# Editing a minibinder against a MarR family regulator

The target is a MarR family transcriptional regulator from Alphaproteobacteria.

Target sequence: MQPSDASNSPEQESQNTPVLSLDQFLPYQLNFLAEEVSRSFSRIYADQFGISIPEWRVVAILGQSGTVTAKAIGLRSTMHKTKVSRAITALEDRGFVARQANSQDLRESFIELTESGKAMYRELVPQALGFNALLKSTLTENEQTVLETAFKRLHKASETFRTK

Starting binder sequence: GLSKRERRIIDRAFEALVDYYTRLAKAKNNADARKAIDDAKKKTDEYDKEDDNPLYDNILRFFDDQEKKLFGD

Backbone model:
């Protein structure tokens, strides 16, 4: 699939300006692949628990890190604060997370998994690990090693470009 | 797009991996973990005999790596 939302306006493209080939444009390729992979995995938790991709990301972060603030969830998930807030509220409404007072900053609550949320997390973790292993198993051993190195290099490069 | 054979291969691979991680999470000792690996390898090898596919070879290698990770060289 080659969505058009990353392109410039059609008027600019039609005025003898070279066309950007999205299938050769790494930021587009990475985002497209990430979305495909996320959608594939989401069927598992959506079918079993009716939670969305942003909600799963919140649950996964809380399961790994324990009780944290919404700001920390935003940083760890790279989601906009509005999307984080909506996901937390939806999970709270379903009884999977709870808010706790933050004595060090009364403007921001701590977020934690409830017992029901922890049970959901424990049920999903083996499935998440299995999916991850399946995905990596489509690659050869060398490809997996190269991919790990490439991710590190691209991450470092992107930090340099984002500076300051 | 996937054929029935391709879908079966992927579904079986996923099942074997999920079953392994589920058993590993419940393992009480090294013997439980070794049996989880041994059973997963046996199941994967049986699937490979039925639908010979490189995915199963890679999954068997994944289980070899798990064995090294859990129990050392």

All structures and binding changes here are computational predictions, unconfirmed by measurement.

## Round 1: Ile10Leu

The predicted effect of Ile10Leu on binding is neutral, judged against the template, meaning the best design so far. In the binder's first helix, isoleucine and leucine alike only graze the target's Leu134. Exchanging similar hydrophobic side chains at so marginal a contact probably matters little. The starting design remains the template.

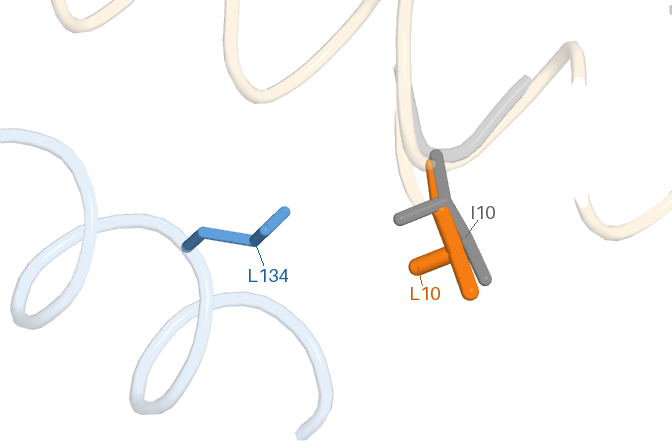
Ile10Leu beside the target's Leu134, with the old side chain in gray, the new one in orange and target residues in blue. Only one of the repeated predictions is pictured each time, with dashes for its possible hydrogen bonds; only those that persist from model to model count as bonds in the text.

## Round 2: Val18Leu

Val18Leu comes out weaker than the template in predicted binding. Valine, in helix 1, rests against the target's Gln127, while the longer leucine also reaches Pro126. The added contact does not explain the loss, though a compact side chain may simply fit better here. Val18 stays.

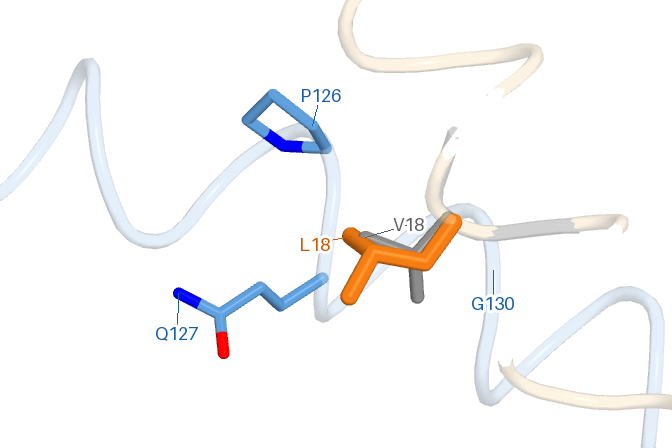
Val18Leu with the target's Pro126, Gln127 and Gly130.

## Round 3: Tyr21Lys, Ala31Asp and Ile59Leu

Modeling suggests that with Tyr21Lys, Ala31Asp and Ile59Leu the binder loses much of its affinity. The variant cannot be placed reliably on the target. In the template, Tyr21 of helix 1 covers the target's Pro126, Leu129 and Gly130, whereas Ile59 of helix 3 only brushes Ser137 and Ala31 of helix 2 makes no stable contact. Putting a charge in place of a ring on that nonpolar patch is the likeliest cause, but it is not isolated. All three edits are dropped.

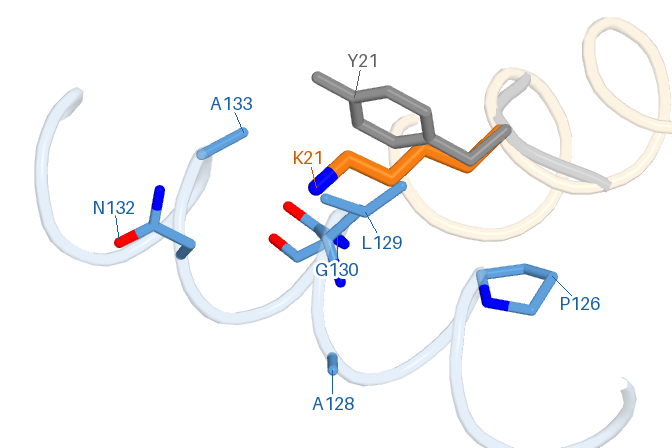
Tyr21Lys laid onto the template's pose, with the target's Pro126, Leu129, Gly130 and Ala133.

## Round 4: Arg61Lys

Grafting Arg61Lys onto the template improves its predicted grip. Arginine, in helix 3, lies against the target's Glu141; lysine keeps the positive charge but only just reaches it. The binder's Asp65 also comes close to Glu141, a normally unfavorable pairing of like charges. These contacts do not account for the gain. The variant becomes the template.

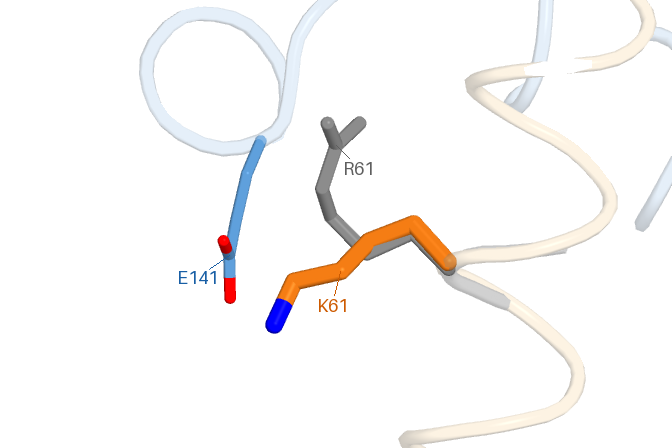
Arg61Lys beside the target's Glu141.

## Round 5: Arg23Gln, Asp51Glu and Leu55Gly

Against the template, the variant with Arg23Gln, Asp51Glu and Leu55Gly loses on predicted affinity. Binder positions 23, in helix 1, and 51, in a loop, make no lasting target contact in either design. Leu55, in helix 3, nestles against the target's Leu134, Ser137 and Thr138. Glycine gives all of that up, and the binder's Asn58 stops packing against Ser137. The missing leucine is the probable cause, though the edits come together. None is kept.

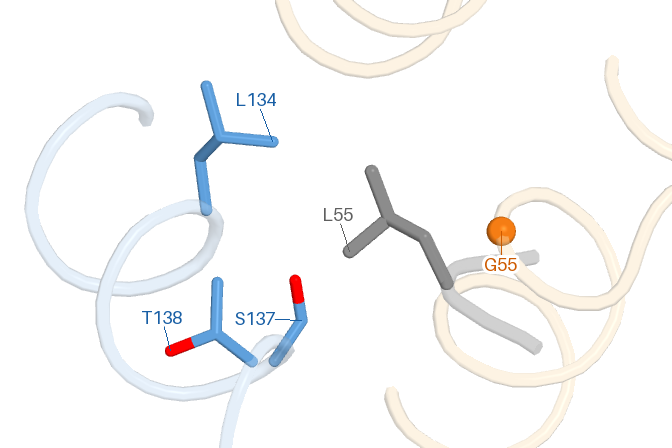
Leu55Gly with the target's Leu134, Ser137 and Thr138.

## Round 6: Tyr21Trp

Versus the template, Tyr21Trp is predicted to bind worse. Tryptophan still meets the target's Pro126 and Leu129 but loses Gly130, and the binder's Leu55 loses Thr138. Glycine leaves a shallow spot on a helix where a ring can lie close to the backbone. The bulkier indole may fit there less well and shift the binder. Tyr21 stays.

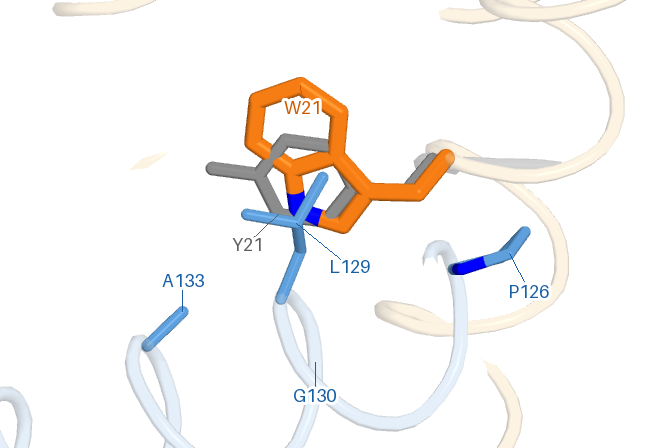
Tyr21Trp with the target's Pro126, Leu129, Gly130 and Ala133.

## Round 7: Ala25Gln, Ile37Val and Asp48Gln

The computed effect of Ala25Gln, Ile37Val and Asp48Gln is an improvement in binding over the template. Ala25, in helix 1, has no stable target contact, but glutamine is long enough to lean on the target's Pro126 and hydrogen-bond to the backbone of Arg122. Binder positions 37 and 48, in helix 2, remain outside the interface. Gln25 plausibly supplies the gain, although no variant tests it alone. All three edits enter the template.

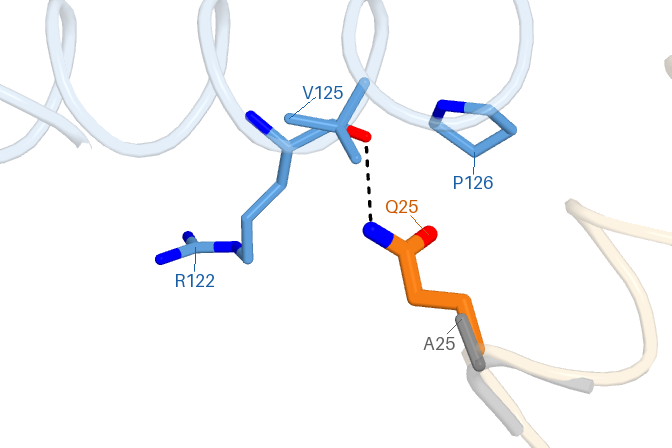
Ala25Gln with the target's Arg122, Val125 and Pro126.

## Round 8: Ile59Val, Phe62His and Lys69Glu

The combination of Ile59Val, Phe62His and Lys69Glu is about equivalent to the template in predicted binding. All three lie in helix 3. Valine skims the target's Ser137 as isoleucine does, histidine keeps a ring against Ala133, and binder position 69 makes no stable contact either way. The binder's Asp65 is no longer close to the target's Glu141. These positions seem tolerant, although opposing effects could cancel. The template is unchanged.

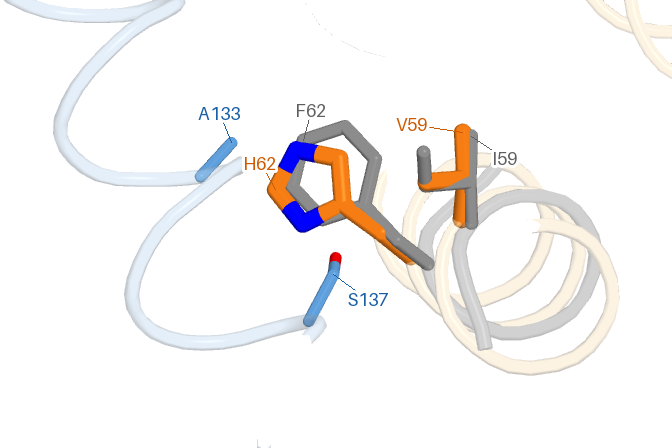
Phe62His and Ile59Val with the target's Ala133 and Ser137.

## Round 9: Val18Leu, Gln25His and Leu55Tyr

Modeling indicates that Val18Leu, Gln25His and Leu55Tyr together cost the binder a great deal of affinity. Leu18 keeps the contact with the target's Gln127. His25 still touches Pro126 but lacks the hydrogen bond to Arg122. Tyr55 retains leucine's partners and adds a hydrogen bond to the backbone of Leu134. Elsewhere, the binder's Ile59 settles against Ser137 while its Leu17 leaves Gly130.

Val18Leu is unfavorable alone in round 2, and the lost bond and altered seating may add to that. A new hydrogen bond does not guarantee a better design. The edits are discarded.

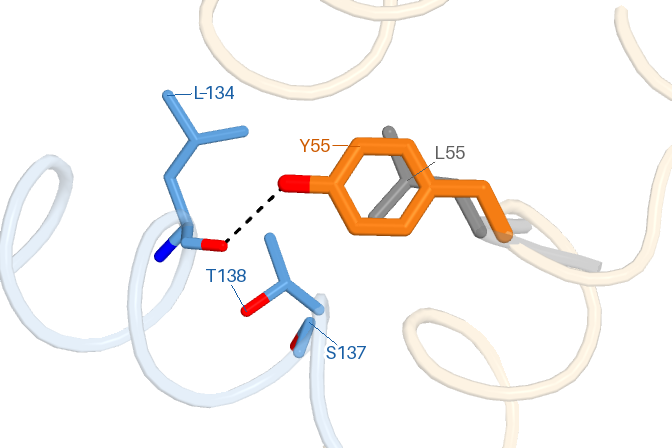
Leu55Tyr with the target's Leu134, Ser137 and Thr138.

## Round 10: Leu55Ser

Grafting Leu55Ser onto the template loosens its predicted grip. Small, polar serine keeps none of leucine's contacts with the target's Leu134, Ser137 and Thr138. As in round 5, the binder's Asn58 stops packing against Ser137, and its Thr22 gains a contact with Pro126 that evidently does not compensate. This single edit shows that Leu55 matters in the model, probably because it fills the space with nonpolar surface. Leu55 stays.

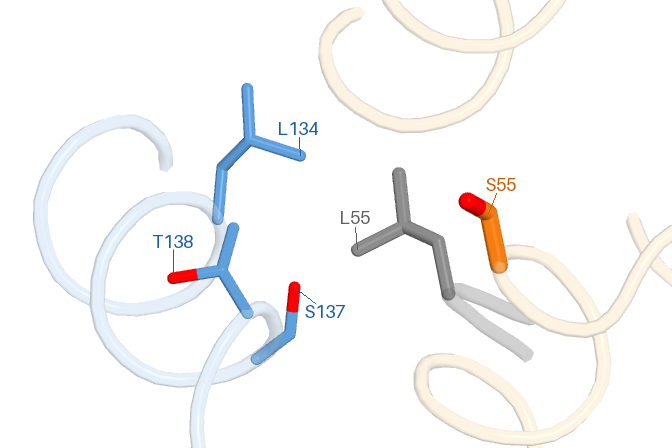
Leu55Ser with the target's Leu134, Ser137 and Thr138.

## Round 11: Ala13Leu, Phe14Leu and Tyr21Arg

Against the template, the variant with Ala13Leu, Phe14Leu and Tyr21Arg loses heavily on predicted affinity. No dependable binding arrangement emerges. All three positions lie in helix 1, where Ala13 grazes the target's Leu134 and Phe14 sits among Ile44, Gly130, Phe131 and Leu134. Leucine may underfill that hydrophobic site, while arginine brings charge to the patch that Tyr21 covers. The contributions cannot be separated, and none of the edits is kept.

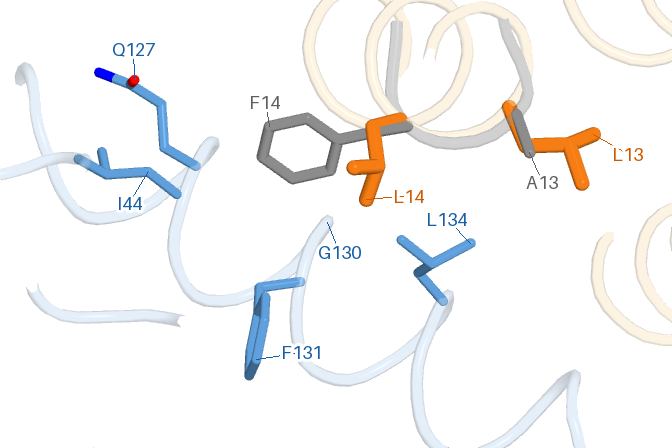
Phe14Leu and Ala13Leu laid onto the template's pose, with the target's Ile44, Gly130, Phe131 and Leu134.

## Round 12: Ala13Gln, Tyr21Ala and Leu55Trp

Versus the template, the design with Ala13Gln, Tyr21Ala and Leu55Trp is expected to bind far worse. Its placement is too uncertain to read contacts from. Alanine removes the ring that covers the target's Pro126, Leu129 and Gly130, while tryptophan and glutamine both add bulk near the target's Leu134. A gap at one site and crowding at another could explain the result. The template stands.

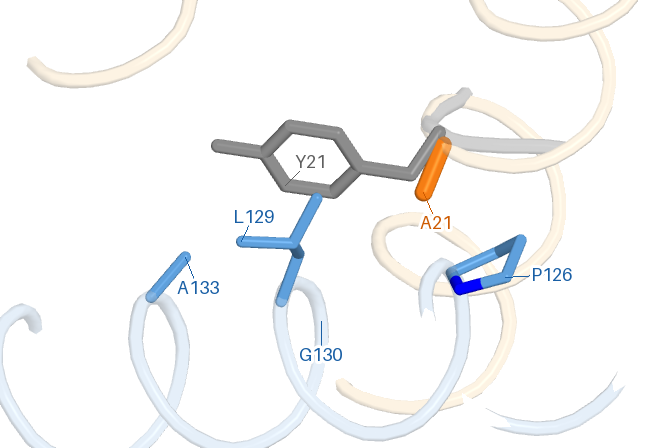
Tyr21Ala laid onto the template's pose, with the target's Pro126, Leu129, Gly130 and Ala133.

## Round 13: Leu17Trp, Ile59Thr and Lys61Asn

The predicted effect of Leu17Trp, Ile59Thr and Lys61Asn is a large reduction in binding relative to the template. The model finds no convincing complex. Leu17, in helix 1, fits against the target's Gly130, Ala133 and Leu134, where tryptophan may be too large. The other edits alter light contacts with the target's Ser137 and Glu141, and asparagine removes a positive charge near the latter. Crowding is a reasonable but untested explanation. The edits are dropped.

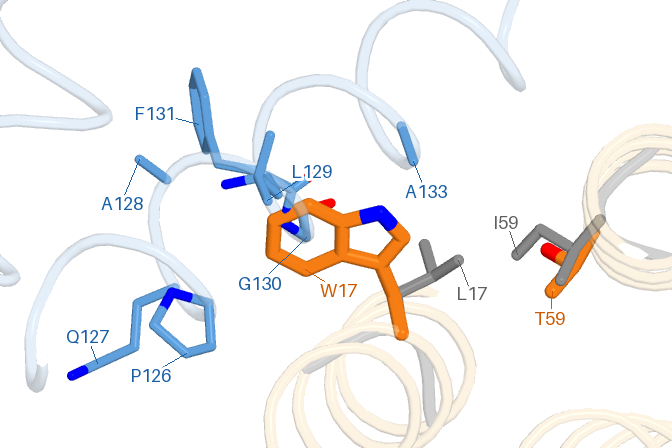
Leu17Trp and Ile59Thr laid onto the template's pose, with target residues including Gly130, Phe131 and Ala133.

## Round 14: Phe14Tyr, Tyr21Glu and Gln25Glu

The set Phe14Tyr, Tyr21Glu and Gln25Glu is computed to bind far more weakly than the template. Its position on the target is unresolved. Tyr14 brings a hydroxyl to a hydrophobic site, and Glu21 puts charge on a nonpolar patch. Glu25 lacks the side-chain amide that could donate a hydrogen bond to the backbone of the target's Arg122. Any of these might contribute, and none is carried forward.

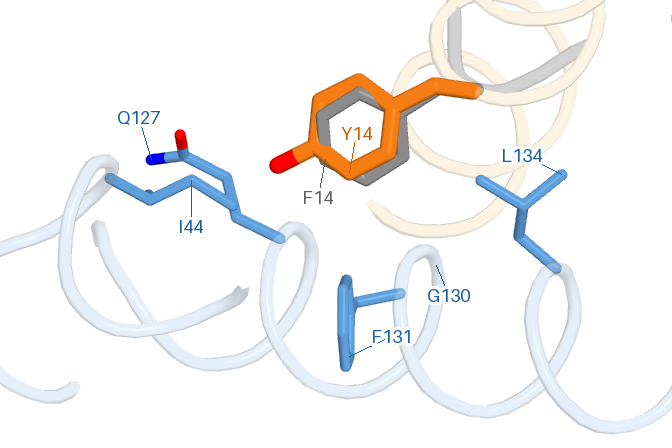
Phe14Tyr laid onto the template's pose, with the target's Ile44, Gly130, Phe131 and Leu134.

## Round 15: Ile10Tyr, Leu55Ala and Lys61Glu

Modeling suggests that with Ile10Tyr, Leu55Ala and Lys61Glu the binder's affinity falls sharply. Tyr10 makes fuller contact with the target's Leu134 than isoleucine does. However, Ala55 loses all of leucine's contacts, and Glu61 places a negative charge beside the target's Glu141. Lost packing and repulsion probably outweigh anything the tyrosine offers. The template is retained.

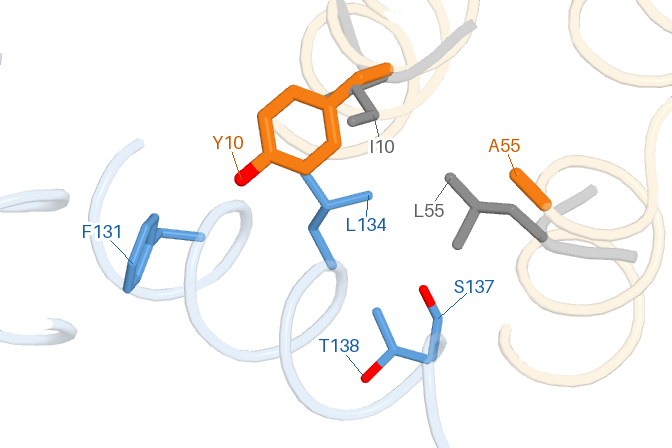
Leu55Ala and Ile10Tyr with the target's Phe131, Leu134, Ser137 and Thr138.

## Round 16: Leu17Ser, Leu55Lys and Ile59Ala

Grafting Leu17Ser, Leu55Lys and Ile59Ala onto the template greatly loosens its predicted grip. Ser17 keeps the target's Gly130 but loses Ala133 and Leu134. Lys55 only brushes Thr138, and Ala59 no longer reaches Ser137. The target's Leu134 is thus stripped of both leucine partners, which likely explains much of the loss. These edits are not kept.

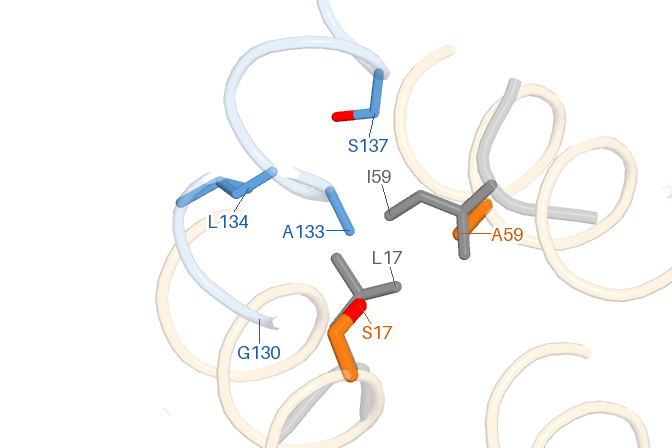
Leu17Ser and Ile59Ala with the target's Gly130, Ala133, Leu134 and Ser137.

## The resulting design

The best design is the template from round 7, carrying Ala25Gln, Ile37Val, Asp48Gln and Arg61Lys. It is predicted to bind far better than the starting design, with a confidently modeled interface.

Final binder sequence: GLSKRERRIIDRAFEALVDYYTRLQKAKNNADARKAVDDAKKKTDEYQKEDDNPLYDNILKFFDDQEKKLFGD

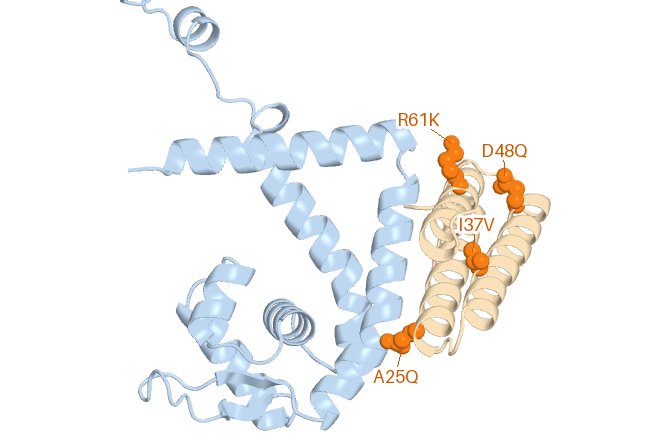
The whole final complex, with the target in pale blue, the binder in pale orange and side chains that differ from the start as orange spheres.

## What this target wants from a binder

The predictions favor closely fitted, largely nonpolar side chains along the target's helical surface from Pro126 to Thr138. On binder helix 1, Phe14 occupies the site formed by the target's Ile44, Gly130, Phe131 and Leu134, with Leu17 alongside, although both are only ever edited together with other positions. Single edits favor compact valine over leucine at binder position 18, and tyrosine over tryptophan at 21. On helix 3, position 55 favors a medium-sized hydrophobic side chain: every variant replacing its leucine fares worse.

At the edges, the predictions favor polar residues. The binder's Gln25 and Asn58 hydrogen-bond to the target backbone at Arg122 and Ser137, respectively. Lysine is preferred to arginine at binder position 61, near the target's Glu141, for reasons the contacts leave open. Binder positions 10, 59 and 62 appear to tolerate similarly shaped replacements.

The predictions argue against shrinking, enlarging or charging the central side chains, and against an acidic residue at binder position 61, though much of this evidence comes from combined edits. They reward a close fit more consistently than they reward extra contacts.